# Designing a nanobody against putative aminotransferase A

The target is putative aminotransferase A from Bacillota: MTSDLSVYETNMNLLYDKLTALGFEVERPGGTFYIFPKALEEDANAFCMKAREFDLLLVPSDSFGVKGYVRLAYCIDTEKVKRSLPALEKLAAAYRK

The starting nanobody, numbered sequentially along the chain: QVQLQESGGGLVQAGSSLRLACAATGSSRIFHIMGWYRQAPGKQRGMVAIITNGGSARYADSVKGRFTISRDNAKNTVYLQMNSLKPEDTATYYCHADHFDDSALLSGADDYWGQGTQVTVSS

Co-folded model of the target and the binder:
């Protein structure tokens, strides 16, 4: 009952902490399996295309009624989440001057 | 090709129960997440309940203890048992299914929405 939920909470914390440390505008999820950081450019689709270069398949959040954001599911293996953290860092670095 | 068809909505009195069903057709895949969202006029679509293919469920605070989500992976169908309905539960209820690309580090690639079923709860 609760062990999968505690793993997902761990995953959410890892992603939230990394995303905020990298400067993403993101709200902490309260009771979903998704986290919604704001895209680092105006066109969220272009941002998602760039993320694919780092093996990150981000999805625009438009179907959830929120434009300019992308969504990530965190109900996955914690090891996948941990491996994604350096990829997120590289993605954010591509947008720094 | 993938279609989600909701059923079970209707007009009921407060305190009544309803059971929503959503069948996915056009694919034999077992979706990683299925769930129910609702939207009342003038409001944003909000999560009601979601469930993983392994059976782990999460609920909005406003429905905890009253609603139960379940799924039948063999039928590619997700259900929402709604008990002790309140007028605040009045909304269009949308089915959602999401399939992840297992080859990616983070993914949410193939999601689908149903057309919605109306639930109206009178006082």
């Amino acid at each position: 009952m609760t062990s999968d939920l505690s793993v997902y909470e761990t995953n959410m914390n890892l992603l939230y902490d990394k995303l905020t440390a990298l400067g993403f505008e993101v709200e902490r999820p309260g009771g979903t399996f998704y986290i919604f950081p704001k895209a680092l450019e105006e066109d969220a689709n272009a941002f998602c295309m760039k993320a694919r270069e780092f093996d990150l398949l981000l999805v625009p959040s438009d179907s959830f009624g929120v434009k300019g954001y992308v969504r990530l599911a965190y109900c996955i293996d914690t090891e996948k989440v941990k491996r994604s953290l350096p990829a997120l860092e590289k993605l954010a670095a591509a947008y720094r001057k | 090709q993938v279609q989600l068809q909701e059923s079970g909505g209707g007009l009921v009195q407060a305190g009544s129960s309803l059971r929503l069903a959503c069948a996915a057709t056009g694919s034999s895949r077992i979706f990683h997440i299925m769930g129910w969202y609702r939207q009342a006029p003038g409001k944003q679509r909000g999560m009601v309940a979601i469930i993983t293919n392994g059976g782990s469920a999460r609920y909005a605070d406003s429905v905890k203890g009253r609603f139960t989500i379940s799924r039948d992976n063999a039928k590619n169908t997700v259900y929402l048992q709604m008990n002790s309905l309140k007028p605040e539960d009045t909304a269009t209820y949308y089915c959602h299914a999401d399939h992840f690309d297992d080859s990616a580090l983070l993914s949410g690639a193939d999601d689908y929405w149903g057309q919605g079923t109306q639930v109206t709860v009178s006082s």

Every structure and binding outcome here comes from prediction, and none has been measured.

## 1. T52R, D98N and L105S

Is the T52R/D98N/L105S mutant predicted to lose affinity for the target?

Result: Yes, affinity is lost. In the parent sequence, T52 in CDR2 rests on target Y8 and F33. In CDR3, D98 forms a salt bridge with target R71, and L105 packs against target D55, R83 and S84. The mutations add bulk, remove a charge and shrink a hydrophobic side chain. Any could be responsible, and the mutant has no reliable pose to inspect.

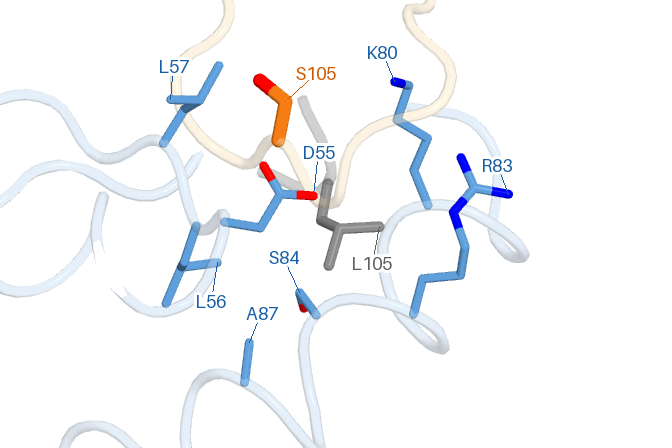
L105S near target D55, R83 and S84, with the old side chain gray, the new one orange and target residues blue. Each close-up shows one of several predicted models, with close polar atoms joined by dashes; some don't hold up in repeat predictions, and the text doesn't count them.

## 2. A104G and D111E

Is the A104G/D111E mutant a predicted improvement over the parent sequence?

Result: No, it's on par. In CDR3, G104 gives up alanine's packing on target L57 but keeps the backbone hydrogen bond to target K80. E111, longer but still acidic, retains the hydrogen bond to target S63 and the salt bridge with R71. Neither mutation is kept.

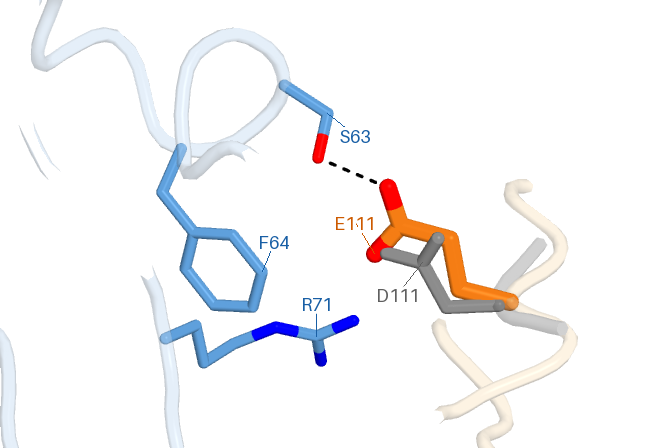
D111E beside target S63, F64 and R71.

## 3. F100M, D102S and L105H

After F100M, D102S and L105H, how well is this binder expected to bind?

Result: Probably less well than before. The parent's CDR3 sets F100 against target A73, C75 and I76, and the backbone of D102 bonds to target K80. The mutant cannot be placed with confidence. Both mutants that make L105 polar have now fallen behind, though neither changes it alone.

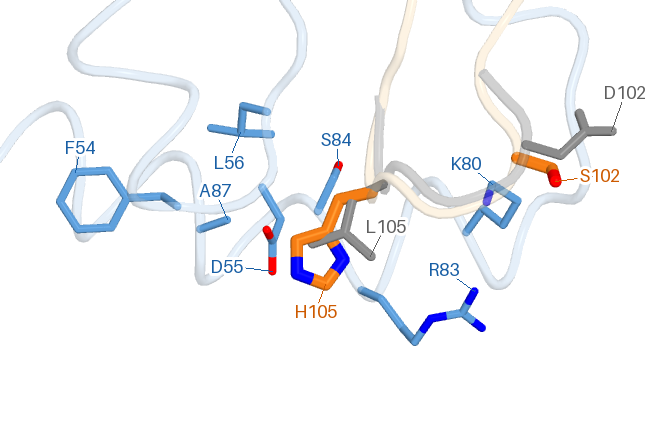
L105H and D102S near target D55, K80, R83 and S84.

## 4. I51V

Does the I51V mutant lose predicted affinity?

Result: No, affinity is preserved. This CDR2 residue only grazes target F33 as either isoleucine or valine, so trimming it probably costs little. The parent keeps I51.

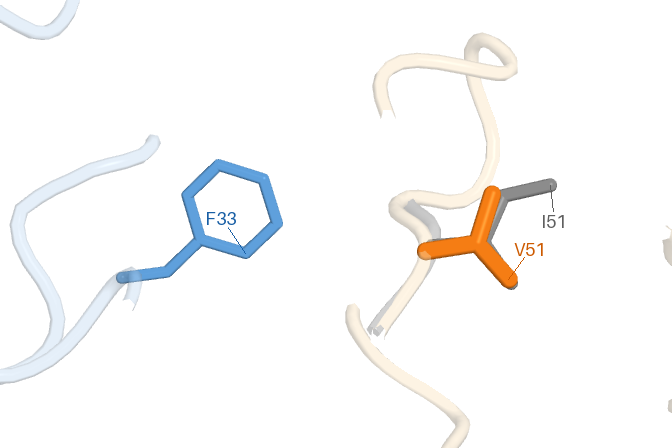
I51V next to target F33.

## 5. G108D

Does G108D improve on the parent's predicted binding?

Result: No, it's a step backward. G108 in CDR3 lightly brushes target L57, V59 and R71, and with aspartate no dependable pose emerges. Even with an arginine nearby, the site may lack room for a charged side chain, or the loop may need glycine's flexibility.

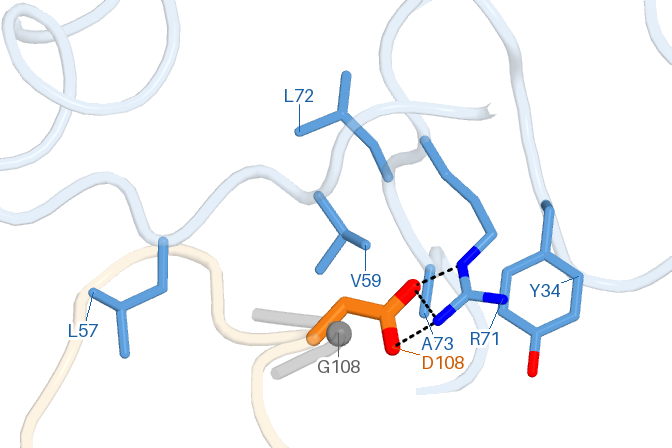
G108D among target L57, V59 and R71.

## 6. A104G and A109G

With A104G and A109G, how well is the nanobody predicted to bind?

Result: Probably better than before, and both mutations enter the parent sequence. G104 again leaves target L57 while holding K80. Position 109 only skims target V59 as alanine, and V59 and R71 as glycine. Elsewhere, framework M47 now packs on target G31 and T32, and binder R58 hydrogen-bonds to target Y74. A more flexible CDR3 may let the whole binder settle, but neither glycine is tested alone.

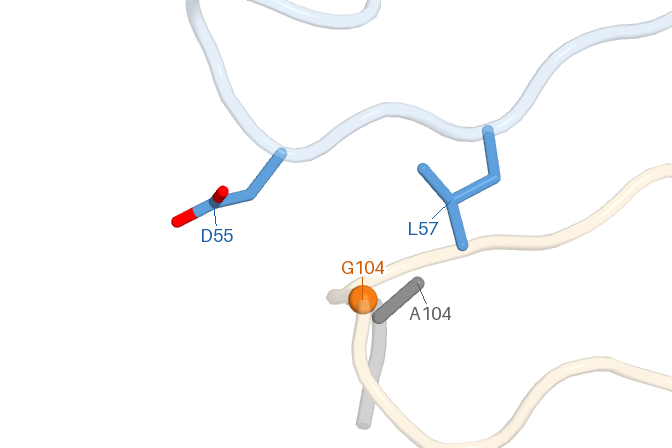
A104G beside target D55 and L57.

## 7. D111F

Is the D111F mutant expected to lose affinity?

Result: Yes, affinity drops. Phenylalanine packs on target V59 but cannot replace aspartate's hydrogen bond to target S63 or its salt bridge with R71. Since the mutant carrying glutamate held level, this position appears to favor an acid.

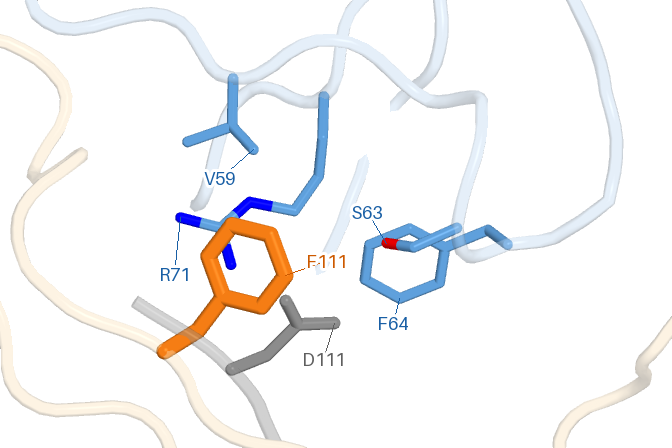
D111F with target V59, S63 and R71.

## 8. F100Y and D102W

Is the F100Y/D102W mutant a predicted improvement over the parent?

Result: No, it's a large step backward. F100Y adds a hydroxyl to the ring lying on target A73, C75 and I76, while D102W puts a bulky aromatic near target K80. Two large rings so close together may crowd the loop, but without a trustworthy pose that remains a guess.

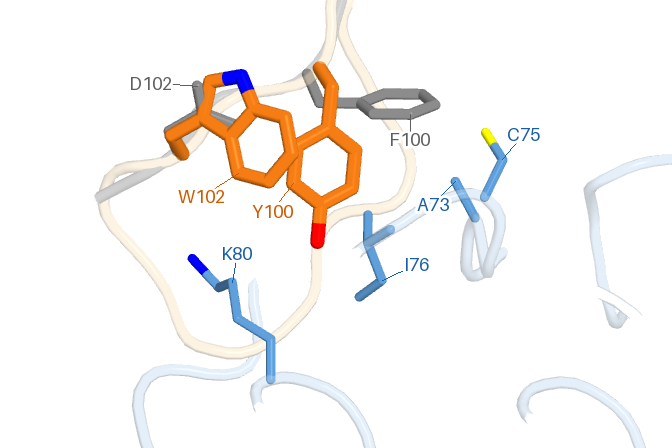
F100Y and D102W near target A73, C75, I76 and K80.

## 9. F100V and S107E

How well should the binder bind after F100V and S107E?

Result: Probably less well than before. V100 makes no consistent contact where phenylalanine covered target A73, C75 and I76. Also in CDR3, E107 gains a salt bridge with target K80 but loses serine's backbone pairing with target A73. The new charge pair apparently does not cover the losses.

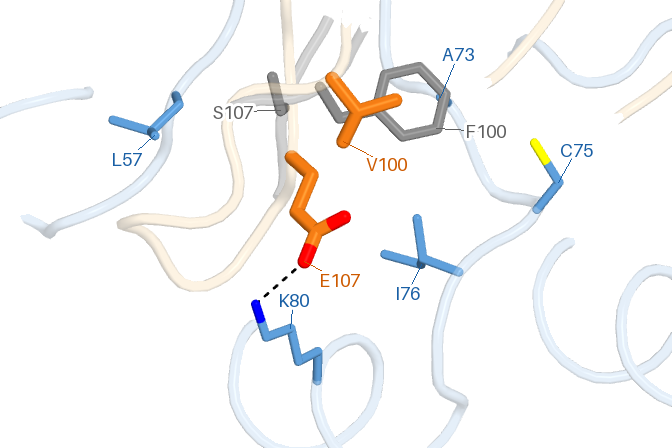
S107E and F100V around target A73, I76 and K80.

## 10. S56A

Does the S56A mutant lose predicted affinity?

Result: No, it gains a great deal, and S56A joins the parent sequence. In CDR2, serine hydrogen-bonds to D4 and packs on L5, both in a target helix. Alanine keeps only the L5 contact, while binder D111 gains packing on target R71. A small nonpolar group may suit the leucine better, and a hydrogen bond can be worth little when water offers the same.

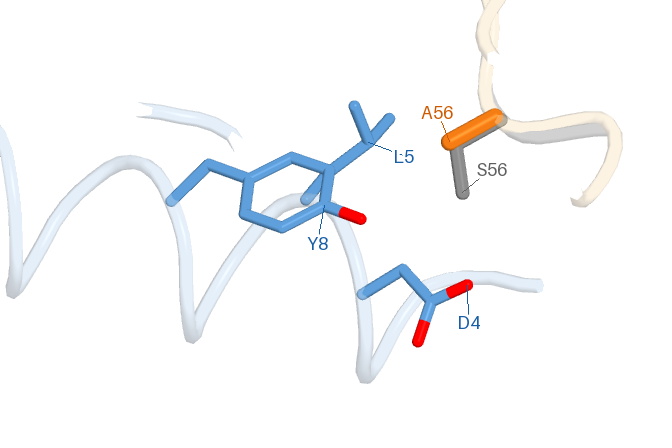
S56A facing target D4, L5 and Y8.

## 11. G104N, L106F and G109A

Does the G104N/L106F/G109A mutant improve on the parent in the predictions?

Result: No, it falls far behind. N104 packs on target L57 but loses the backbone bond to K80. F106 keeps leucine's contacts with target L15, L56, L72 and S84 and adds L58, yet loses the backbone pairing with L57. A109 merely skims target V59. Extra bulk may displace the CDR3 backbone, though the individual effects cannot be separated.

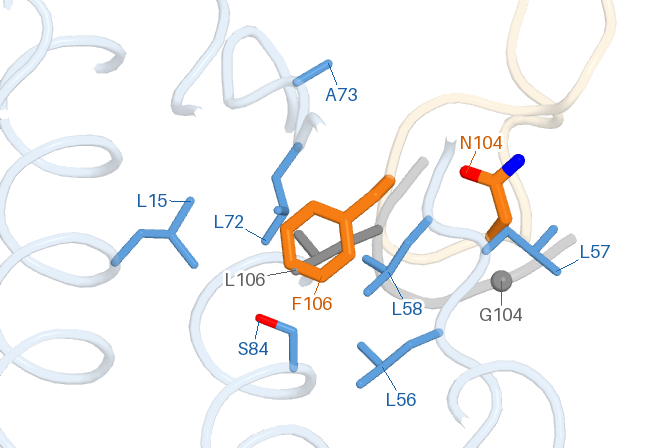
L106F and G104N among target L15, L56, L57, L58 and L72.

## 12. T52V

After T52V, how well is this binder expected to bind?

Result: Probably about as well as before. Valine has nearly threonine's shape, keeps the packing on target F33 and C75, and adds Y8. The hydroxyl seems dispensable, but the parent retains T52.

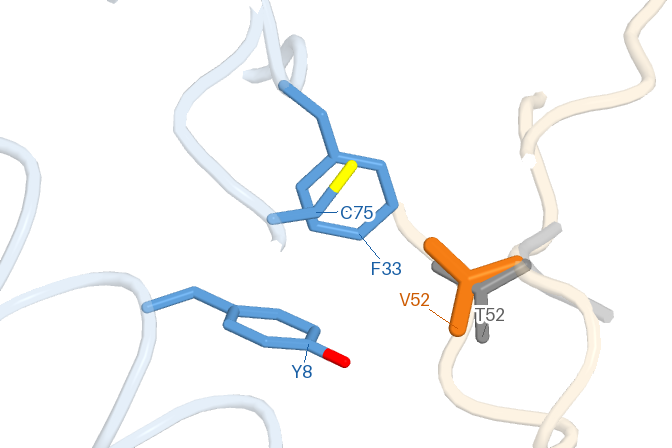
T52V against target Y8, F33 and C75.

## 13. G104H and G108T

Is the G104H/G108T mutant predicted to lose affinity?

Result: Yes, by a wide margin. H104 trades the backbone bond to target K80 for a hydrogen bond to D55 and packing on L57. T108 still hydrogen-bonds to target L57 and R71, as the parent's glycine now does, and adds packing on Y34, L72 and A73. However, binder S107 loses its backbone pairing with A73, suggesting that the new side chains push the loop out of position.

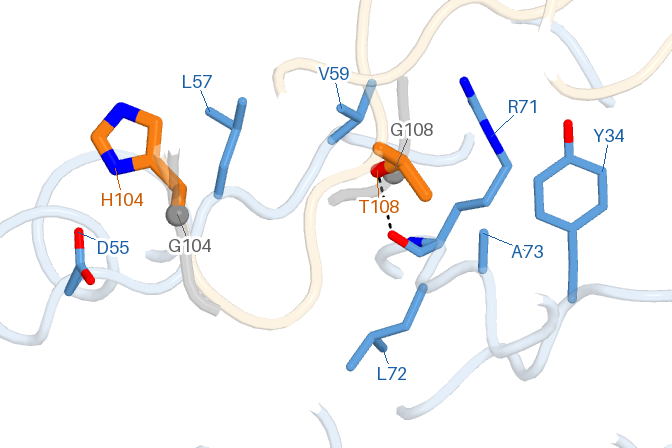
G108T and G104H near target Y34, D55, L57, R71 and A73.

## 14. G104T

Is G104T a predicted improvement over the parent?

Result: No, it's a large step backward. Threonine keeps the backbone bond to target K80 and adds packing on D55 and L57. Farther away, binder D111 stops packing on target R71, and framework W113 loses its hydrogen bond to the backbone of target S63. This lone mutation suggests that bulk at 104 unsettles the wider interface.

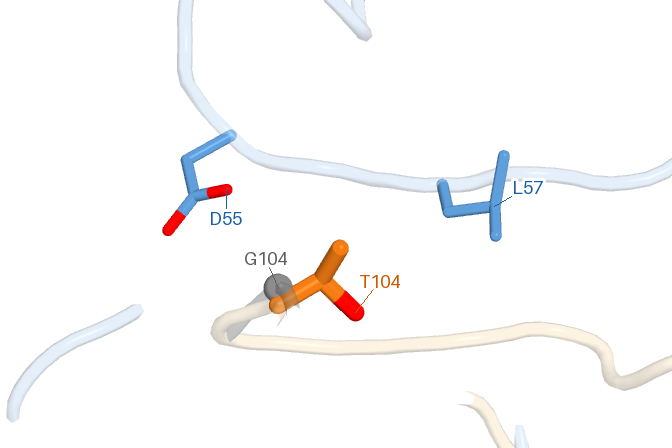
G104T beside target D55 and L57.

## 15. R58I, D98Y and D111S

What do the predictions say about binding after R58I, D98Y and D111S?

Result: It is probably far weaker than before, and no convincing pose is found. The parent's R58, in CDR2, lies along target L5, G31 and F33 and hydrogen-bonds to Y74 and the T32 backbone, which isoleucine's side chain cannot do. D98Y and D111S also remove the acids paired with target R71, so the loss may have several causes.

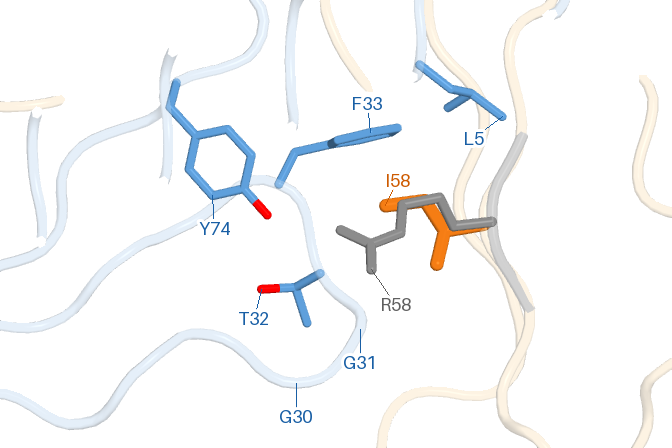
R58I, with the mutant laid onto the earlier design's pose, near target L5, T32, F33 and Y74.

## 16. R58K, F100M and D102W

Is the R58K/F100M/D102W mutant expected to lose affinity?

Result: No, it gains affinity, and all three mutations are carried forward. K58 preserves arginine's contacts. M100 only grazes target A73, while W102 takes over the packing on target I76 and keeps the backbone bond to K80. F100M and D102W each appeared in a weaker mutant earlier, so context seems to matter. Flexible methionine may leave room for tryptophan where tyrosine did not, though no mutation is isolated here.

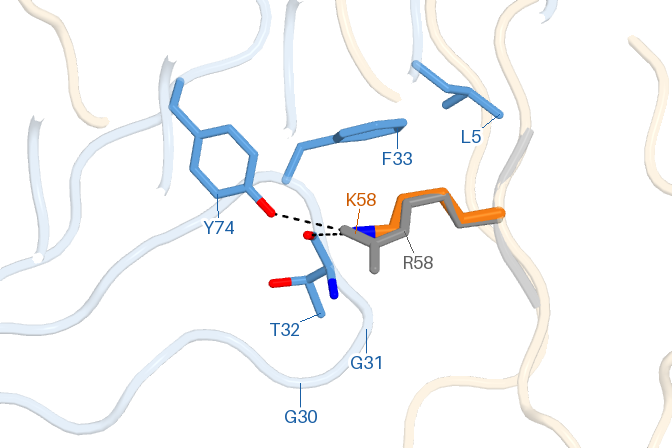
R58K alongside target L5, T32, F33 and Y74.

## 17. A56S

Does A56S improve on the parent's predicted binding?

Result: No, it's a large step backward. Serine still packs on target L5, but its former hydrogen bond to D4 does not return. Across the interface, binder D98 loses its salt bridge with target R71, and W113 its bond to S63. Local contacts do not explain the size of the drop, but both directions of this swap favor alanine.

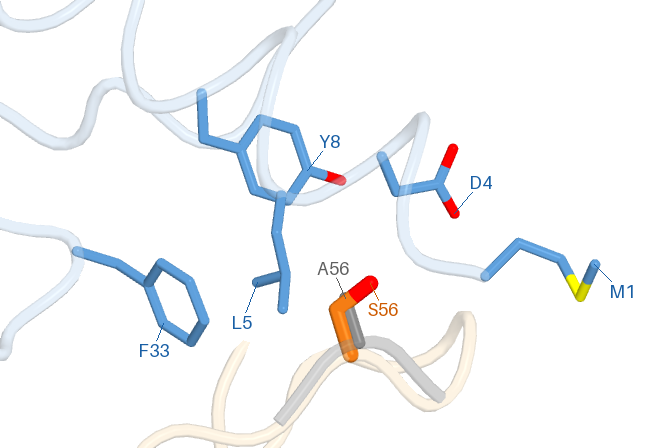
A56S near target D4, L5 and Y8.

## The best design and what the target favors

The best design comes from mutant 16 and carries S56A, R58K, F100M, D102W, A104G and A109G: QVQLQESGGGLVQAGSSLRLACAATGSSRIFHIMGWYRQAPGKQRGMVAIITNGGAAKYADSVKGRFTISRDNAKNTVYLQMNSLKPEDTATYYCHADHMDWSGLLSGGDDYWGQGTQVTVSS

It has a confidently modelled interface and is predicted to bind far better than the starting nanobody.

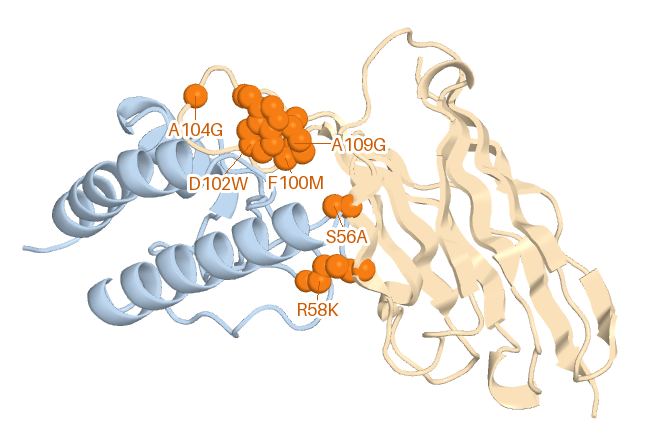
The final complex, with the target pale blue, the binder pale orange and side chains that differ from the start as orange spheres.

The predictions favor a CDR3 whose backbone lies close to the target, with binder residues 105 to 108 hydrogen-bonding to target D55, L57, R71 and A73, and residues 102 and 104 to K80. That fit goes with glycine at 104, 108 and 109 and leucine at 105 and 106, although the leucines are never varied alone. Binder D98 and D111 supply acids for target R71, and W102, alongside M100, covers target I76.

In CDR2, the predictions favor alanine at 56 against target L5, a long basic residue at 58 reaching target T32 and Y74, and threonine or valine at 52. Binder I33 and I50 pack on target F33, and Y37 and W113 on target F64, but these positions are untested.

The changes to avoid are bulk at 104 or 108, a hydroxyl at 56 and loss of the acid at 111. Against this target, added contacts tend not to raise predicted affinity when they cost the loop its backbone hydrogen bonds.